The starting design is a 67-residue minibinder that lays two helices against a DUF1844 domain-containing protein.

Target sequence: MSAEEKNPLHFHPPMADMFADEDSARFFQIVQMLQRSTMLHMGYLPDQENAFHYNLLEAKEGIEVLRMFQKKTLGNLTTQETQMLRTVISELQMQFTKAPQLHRKRQEEQAQSEVIRETFNKPQDGPVEDLSTSASSEEE

Starting design: SSDPAEVEAQSLMPLVLIVGRIYLANPGERSPRQRSGLIRALSEIAAALRDPDQRREVEDVLRRVAA

Predicted complex (target, then binder):
Amino acid sequence: MSAEEKNPLHFHPPMADMFADEDSARFFQIVQMLQRSTMLHMGYLPDQENAFHYNLLEAKEGIEVLRMFQKKTLGNLTTQETQMLRTVISELQMQFTKAPQLHRKRQEEQAQSEVIRETFNKPQDGPVEDLSTSASSEEE
Amino acid sequence: SSDPAEVEAQSLMPLVLIVGRIYLANPGERSPRQRSGLIRALSEIAAALRDPDQRREVEDVLRRVAA
Repeated sequence: MSAEEKNPLHFHPPMADMFADEDSARFFQIVQMLQRSTMLHMGYLPDQENAFHYNLLEAKEGIEVLRMFQKKTLGNLTTQETQMLRTVISELQMQFTKAPQLHRKRQEEQAQSEVIRETFNKPQDGPVEDLSTSASSEEE
Repeated sequence: SSDPAEVEAQSLMPLVLIVGRIYLANPGERSPRQRSGLIRALSEIAAALRDPDQRREVEDVLRRVAA
């Protein structure tokens, strides 16, 4: 098989090349994991089933973990690592303030879609029956 | 439907963009190895993204790094 299967990562960007050494690439991977999890909890990224989540307590905890990581690594980071971590934290904090608006807008779009479906269902109550609720689909 | 490559690209895009922008902001600290790694990472992310606005943002940084 090809050399692409030598590592466990399926999507493997050249992290070592973007940084001065392999430890910088490992640092990037840790920061990326925490950033991804935090963004998922804020609803900026979908999960593997393409569903969005909203859990600001977990998002806030993710930001606090990154701030702790920044504090505990002080004096041991390269200039680029320091700038990256500072920027990631700042951007996540900004996204955190905007997350309720994103969630509210998504909820409004779901409510609008349900109103449209109920309108069509009511005019067609005769031959076509479609279960329209605020819950998930009841039948497949 | 989920596409694992696109989901991974979406999760990596914000951080790789930050790294690319830091590279551009610090011209005295650039190296050919770092440039090559950024070009490859940004290219792979752009190829996997389906949202044209996200792809355009990644491609804009890629173009500047490659210039």

Binder helix 1 presents Leu15, Ile18, Val19 and Ile22 to a largely nonpolar surface around target Phe28 and Met84. Helix 2 covers target Met18 and pairs its Arg33 and Arg40 with target Asp17. All structures and binding outcomes here are predictions, with no experimental measurements behind them.

## Val7→Ile

Binder Val7, in helix 1, only grazes target Pro46. As far as predicted binding goes, Val7→Ile is neutral, and the starting design stays. Isoleucine brushes target Pro46, Asp47 and Asn50, probably too lightly to matter.

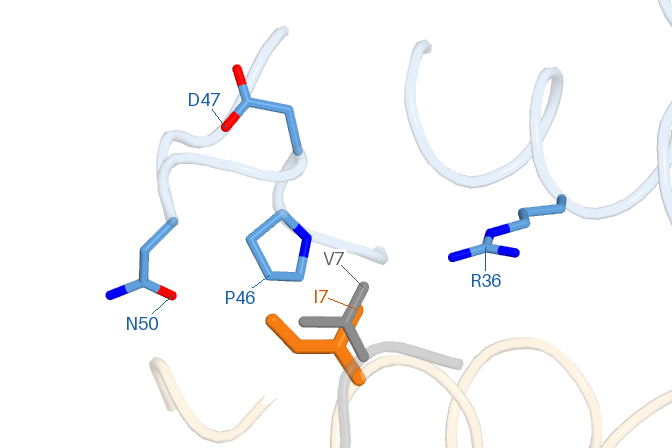
Val7→Ile, with the old side chain gray, the new one orange, and target Arg36, Pro46, Asp47 and Asn50 blue. The close-ups each come from a single predicted structure, whose polar contacts are dashed; the text follows the consensus of the predictions, so the two can differ.

## Ser11→Met

Binder Ser11, in helix 1, hydrogen-bonds to target Gln32 and rests against Arg36. Ser11→Met greatly stabilizes the modelled complex and is carried forward. Methionine lies against target Gln35, while binder Pro4 and Val7 engage the target loop from Tyr44 to Pro46. The new packing may outweigh the lost hydrogen bonds.

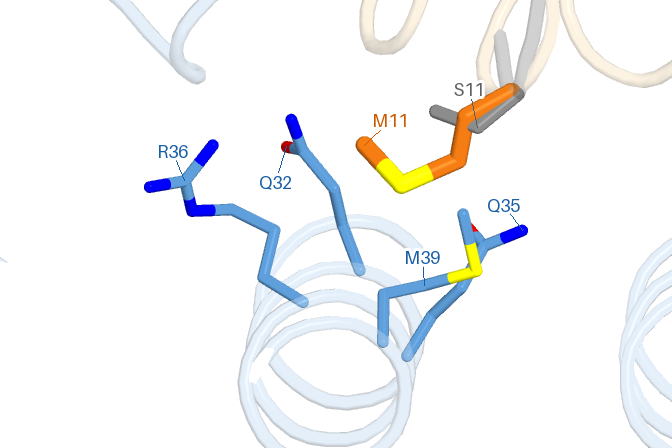
Ser11→Met near target Gln32, Gln35, Arg36 and Met39, with the old binder overlaid on the new pose.

## Arg30→Phe

Arg30, in the binder's connecting loop, has no lasting target contact. The Arg30→Phe mutation sharply reduces predicted affinity and is dropped. The ring only skims target Met18, and helix 1 loses contacts with target Tyr44, Leu45 and Thr87. This pose apparently offers the phenylalanine little burial.

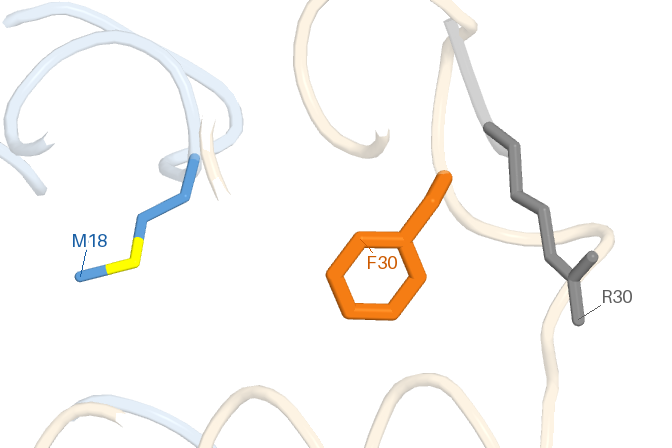
Arg30→Phe beside target Met18.

## Val7→Ala, Leu15→Val, Leu38→Lys and Ala48→Leu

Binder Val7 touches target Tyr44 and Leu45, and binder Leu15 spans target Phe28, Met84, Thr87 and Val88. In helix 2, Leu38 meets target Met18 and Ala48 grazes target Leu9. For predicted binding, the combination is detrimental and is set aside. Val15 retains only target Met84, Ala7 loosens its contacts, Leu48 has none, and Lys38 hydrogen-bonds to the backbone of target Met18. Lost packing is a plausible cause, though no single mutation can be blamed.

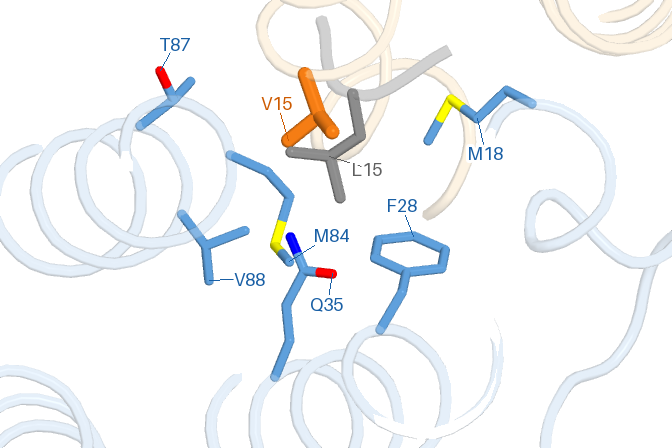
Leu15→Val among target Phe28, Met84, Thr87 and Val88.

## Val7→Ile, Gln10→Met, Met11→Ser and Pro14→Tyr

Along binder helix 1, Val7 touches target Tyr44 and Leu45, Gln10 is free, Met11 meets target Gln35, and Pro14 meets target Thr87. Together these mutations stabilize the modelled complex, giving the best design so far. The pose shifts: Ile7, Met10 and Tyr14 reach target Pro46, Leu45 and Met39, respectively, and Ser11 again bonds to target Gln32. Broader packing may explain the gain, but the credit belongs to the set.

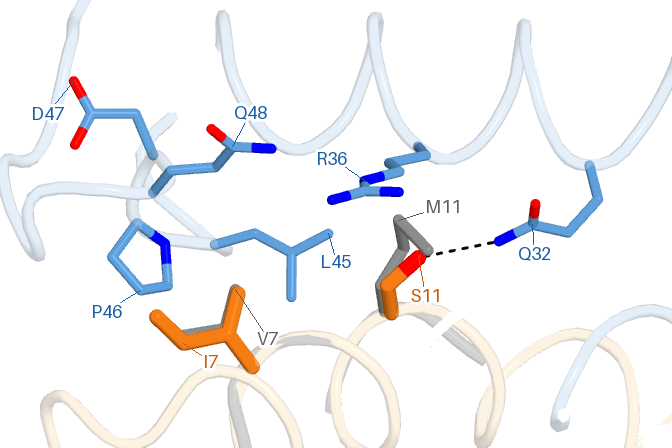
Met11→Ser and Val7→Ile near target Gln32, Arg36 and Pro46, with the old binder overlaid on the new pose.

## Arg33→Pro

Binder Arg33, in helix 2, forms a salt bridge with target Asp17. Arg33→Pro greatly reduces predicted affinity, so arginine stays. Proline hardly reaches the aspartate. Losing the charge pair is the likely cost, and proline's constrained backbone may add to it.

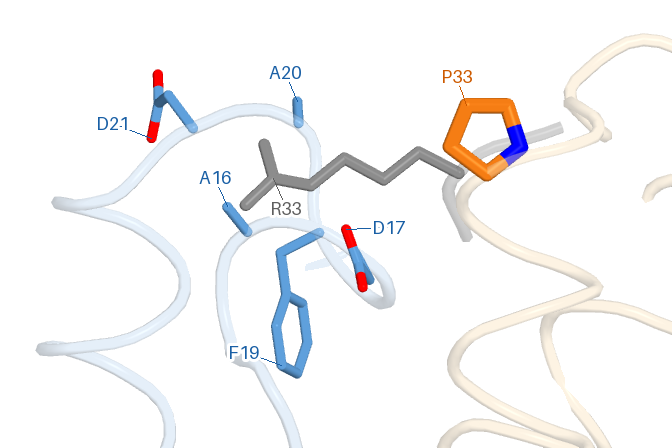
Arg33→Pro near target Ala16, Asp17 and Phe19.

## Arg30→Phe in the shifted pose

Binder Arg30 still lacks a steady partner in the best design so far. In terms of predicted binding, Arg30→Phe is now beneficial and is carried forward. The ring settles against target Gln80 and Met84, and binder Arg21 gains a salt bridge with target Glu91. The shifted pose probably brings this surface within reach, showing how one mutation can have opposite effects in different backgrounds.

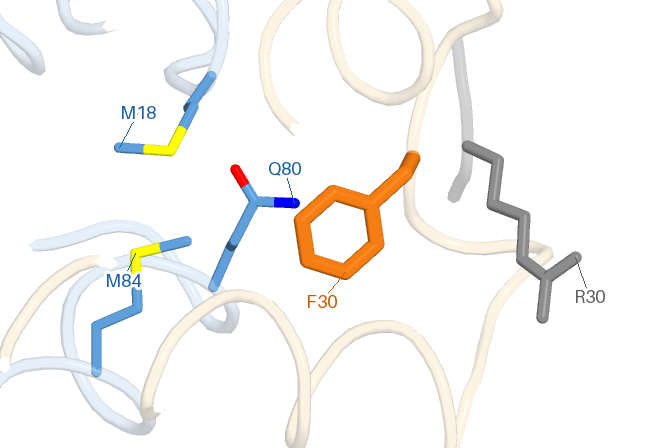
Arg30→Phe with target Met18, Gln80 and Met84.

## Ile18→Met

Binder Ile18, in helix 1, sits against target Thr87, Val88 and Glu91. Ile18→Met strongly destabilizes the modelled complex and is rejected. Methionine keeps target Thr87 but trades Val88 and Glu91 for Met84. A flexible chain may fill this site less well than compact, β-branched isoleucine.

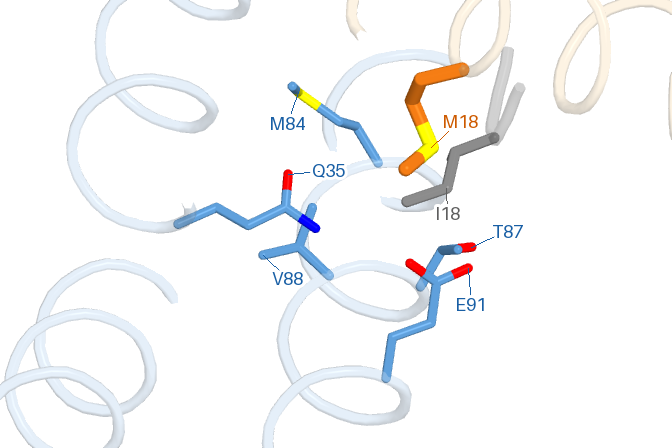
Ile18→Met with target Met84, Thr87, Val88 and Glu91.

## Ile18→Tyr

This mutant puts an aromatic ring where binder Ile18 meets target Thr87, Val88 and Glu91. The mutation greatly reduces predicted affinity, and isoleucine stays. Tyrosine touches the same residues, so its contacts do not explain the loss; side-chain shape may matter more.

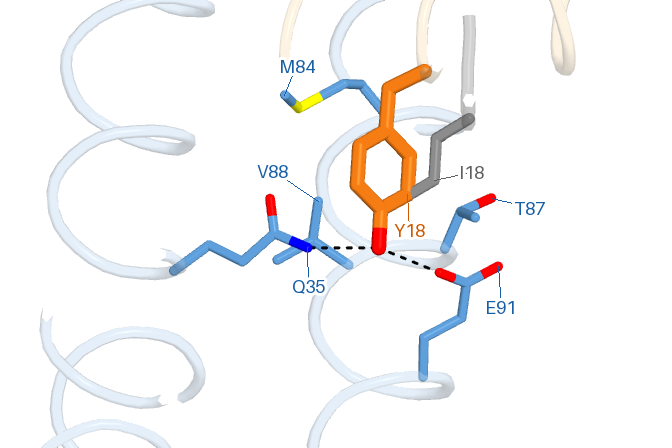
Ile18→Tyr with target Met84, Thr87, Val88 and Glu91.

## Ser2→Glu

Ser2, in the binder's N-terminal tail, hydrogen-bonds to target Asn50. As far as computed binding goes, Ser2→Glu is neutral and is not kept. Glutamate finds no steady partner, suggesting that this peripheral bond contributes little.

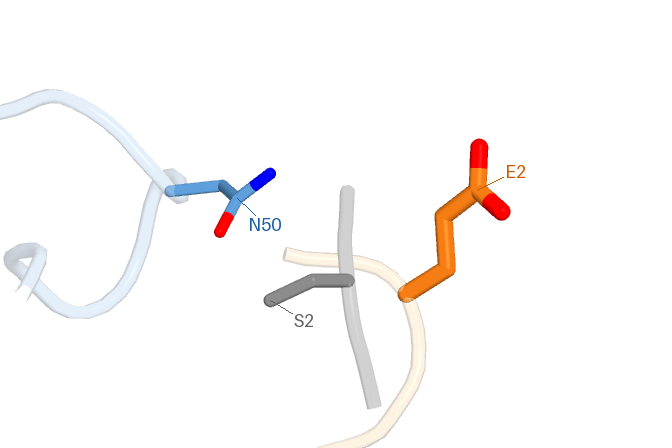
Ser2→Glu beside target Asn50.

## Ser2→Gln, Gln34→Lys, Leu38→Tyr and Ala41→Arg

Binder Ser2 bonds to target Asn50, while Gln34, Leu38 and Ala41 of helix 2 surround target Met18. Gln34 also hydrogen-bonds to that residue's backbone and to target Gln80. The combination is predicted to destabilize the complex severely and is discarded. The mutant cannot be placed reliably, so its contacts are unknown. Bulk and charge around target Met18 may be responsible.

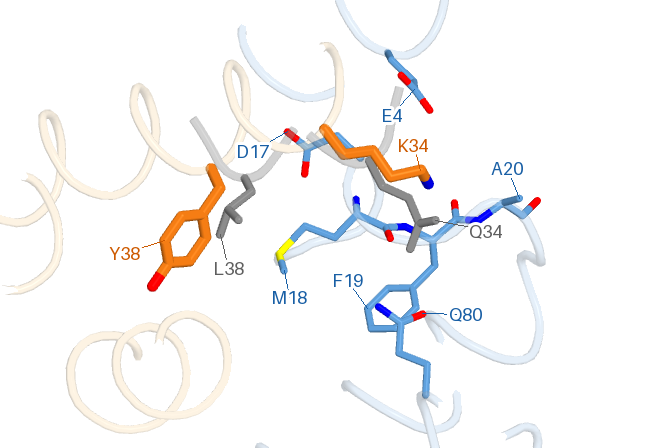
Gln34→Lys and Leu38→Tyr with target Met18, Phe19, Ala20 and Gln80.

## Leu38→Tyr

Binder Leu38, which leans on target Met18, now changes alone. Leu38→Tyr reduces predicted affinity and is dropped. Tyrosine still touches the methionine, but binder Ala41 no longer does, suggesting that the ring disturbs the close fit.

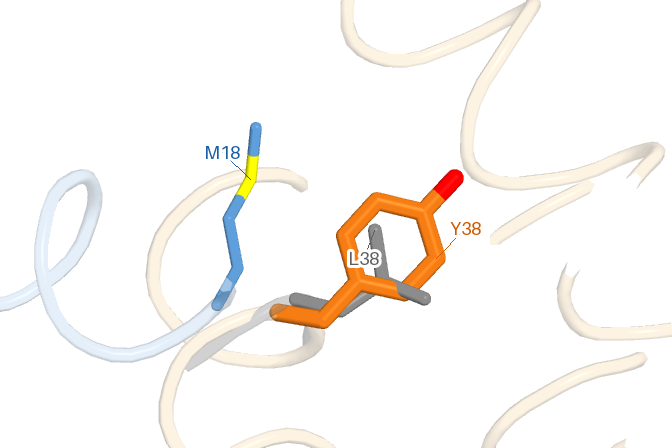
Leu38→Tyr beside target Met18.

## Ser11→Trp

Binder Ser11 hydrogen-bonds to target Arg36 and, through its backbone, to target Gln32. For predicted binding, Ser11→Trp is neutral, so serine stays. Tryptophan keeps the backbone bond, covers target Arg36, Leu45, Asp47 and Gln48, and bonds to the backbone of target Pro46. The contacts do not explain why this brings no gain.

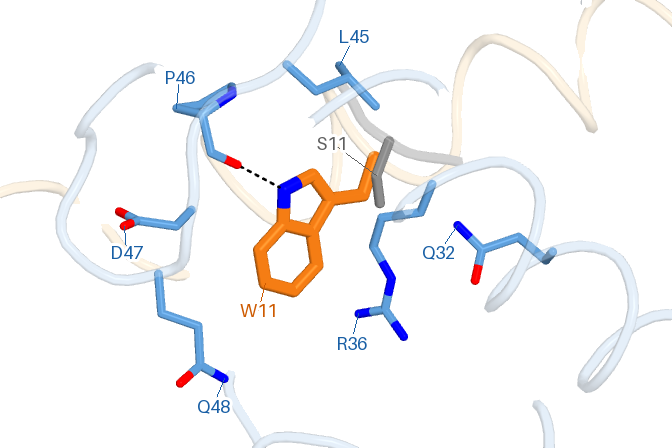
Ser11→Trp with target Gln32, Arg36 and Leu45 through Gln48.

## Ser2→Asp, Ser11→Met, Val19→Ile and Ile22→Asn

Binder Ser2 bonds to target Asn50, and Ser11 to target Gln32 and Arg36. In helix 1, Val19 touches target Met18 and Met84, and Ile22 touches target Gln83 and Met84. These mutations greatly destabilize the modelled complex and are rejected. The pose shifts, Asp2 is unpaired, Met11 spreads toward target Met39, and Ile19 reaches target Phe19. Asn22 exchanges nonpolar packing for a hydrogen bond to target Gln83, possibly a poor trade, although its effect is not isolated.

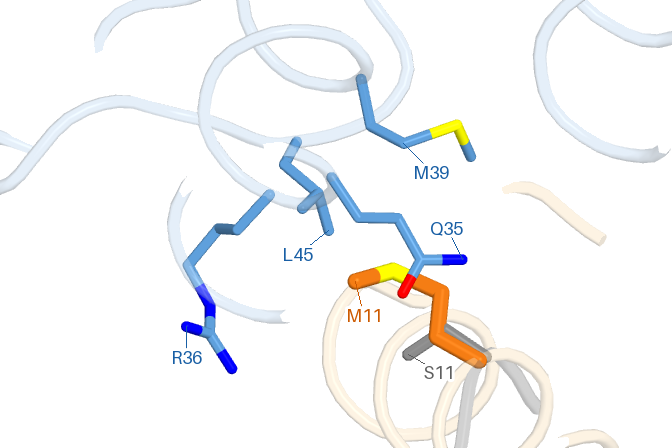
Ser11→Met near target Gln35, Arg36, Met39 and Leu45, with the old binder overlaid on the new pose.

## Val19→Ile

Binder Val19, between target Met18 and Met84, now changes alone. Val19→Ile is neutral with respect to predicted affinity, and valine stays. Isoleucine keeps both contacts and adds target Phe19. The site seems to tolerate an extra methyl group, so this mutation alone is unlikely to explain the previous loss.

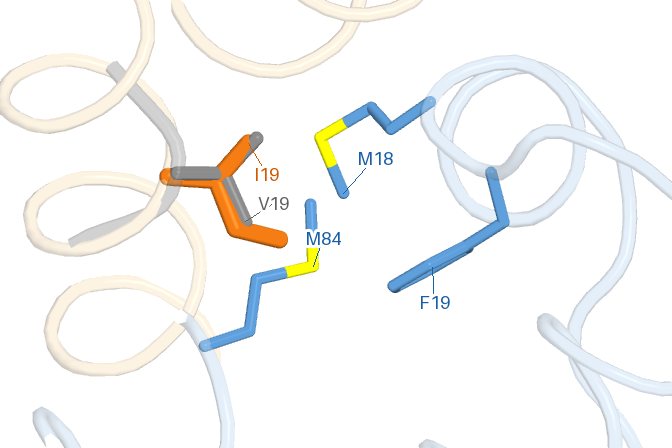
Val19→Ile with target Met18, Phe19 and Met84.

## Gly37→Phe

Binder Gly37, in helix 2, lightly contacts target Pro14, Asp17 and Met18. For predicted binding, Gly37→Phe is highly detrimental and is discarded. No reliable pose emerges. Glycine probably lets the helix approach so closely that a ring has no room.

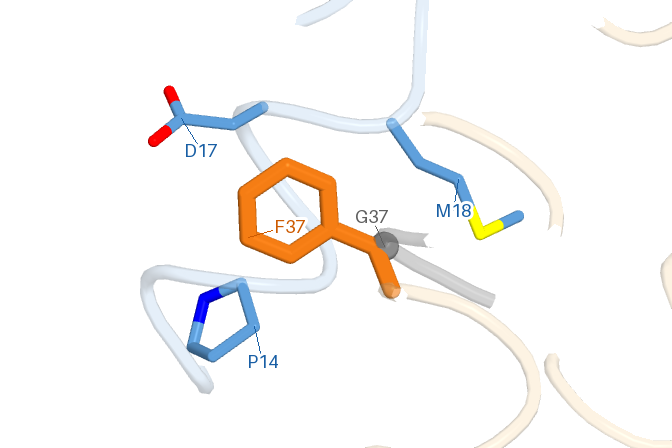
Gly37→Phe with target Pro14, Asp17 and Met18.

## Glu8→Asp, Leu12→Lys, Ile18→Leu and Ile22→Met

In binder helix 1, Glu8 is free, Leu12 touches target Met15 and Gln32, and Ile18 and Ile22 lie along the target helix between Gln83 and Glu91. The set strongly destabilizes the modelled complex and is dropped. Asp8 remains free, Lys12 only grazes target Gln32, Leu18 loses target Val88 and Glu91, and Met22 adds target Gln80. Poorer packing at binder positions 12 and 18 is plausible, but their effects cannot be separated.

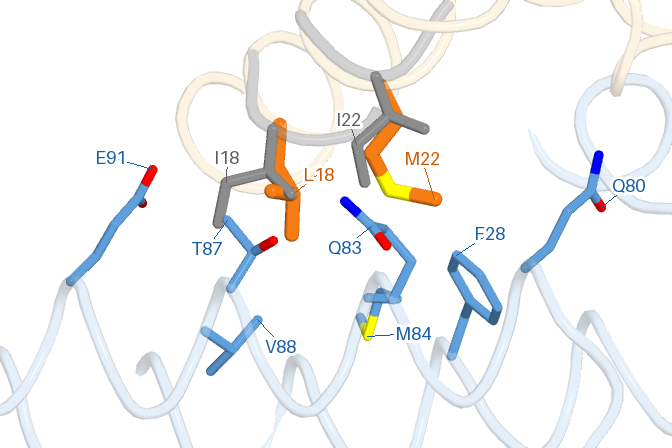
Ile18→Leu and Ile22→Met with target Gln80, Gln83, Met84, Thr87, Val88 and Glu91.

## The resulting design

The best design overall carries Val7→Ile, Gln10→Met, Pro14→Tyr and Arg30→Phe. It is predicted to bind far better than the start, with a confidently modelled interface.

Final design: SSDPAEIEAMSLMYLVLIVGRIYLANPGEFSPRQRSGLIRALSEIAAALRDPDQRREVEDVLRRVAA

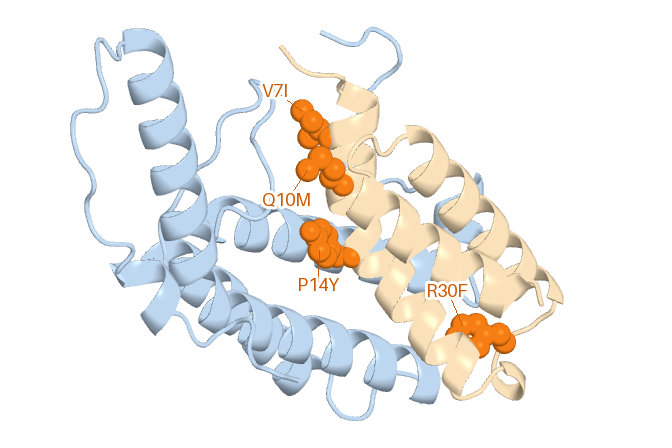
The final complex, with the target pale blue, the binder pale orange, and side chains that differ from the start as orange spheres.

On binder helix 1, the predictions favor a nonpolar face, with isoleucine at position 18 against target Thr87, Val88 and Glu91. Binder position 19 accepts valine or isoleucine, and position 11 tolerates varied sizes. Support for binder Ile7, Met10, Leu12, Tyr14, Leu15 and Ile22 comes only from combined mutations. Phenylalanine at position 30 is favored when the pose lets it reach target Gln80 and Met84.

On helix 2, the predictions favor Arg33 paired with target Asp17, and a close fit around target Met18 from hydrogen-bonding Gln34, tiny Gly37, aliphatic Leu38 and small Ala41. They argue against proline at binder position 33, aromatic bulk at 37 or 38, and flexible or bulky replacements for Ile18.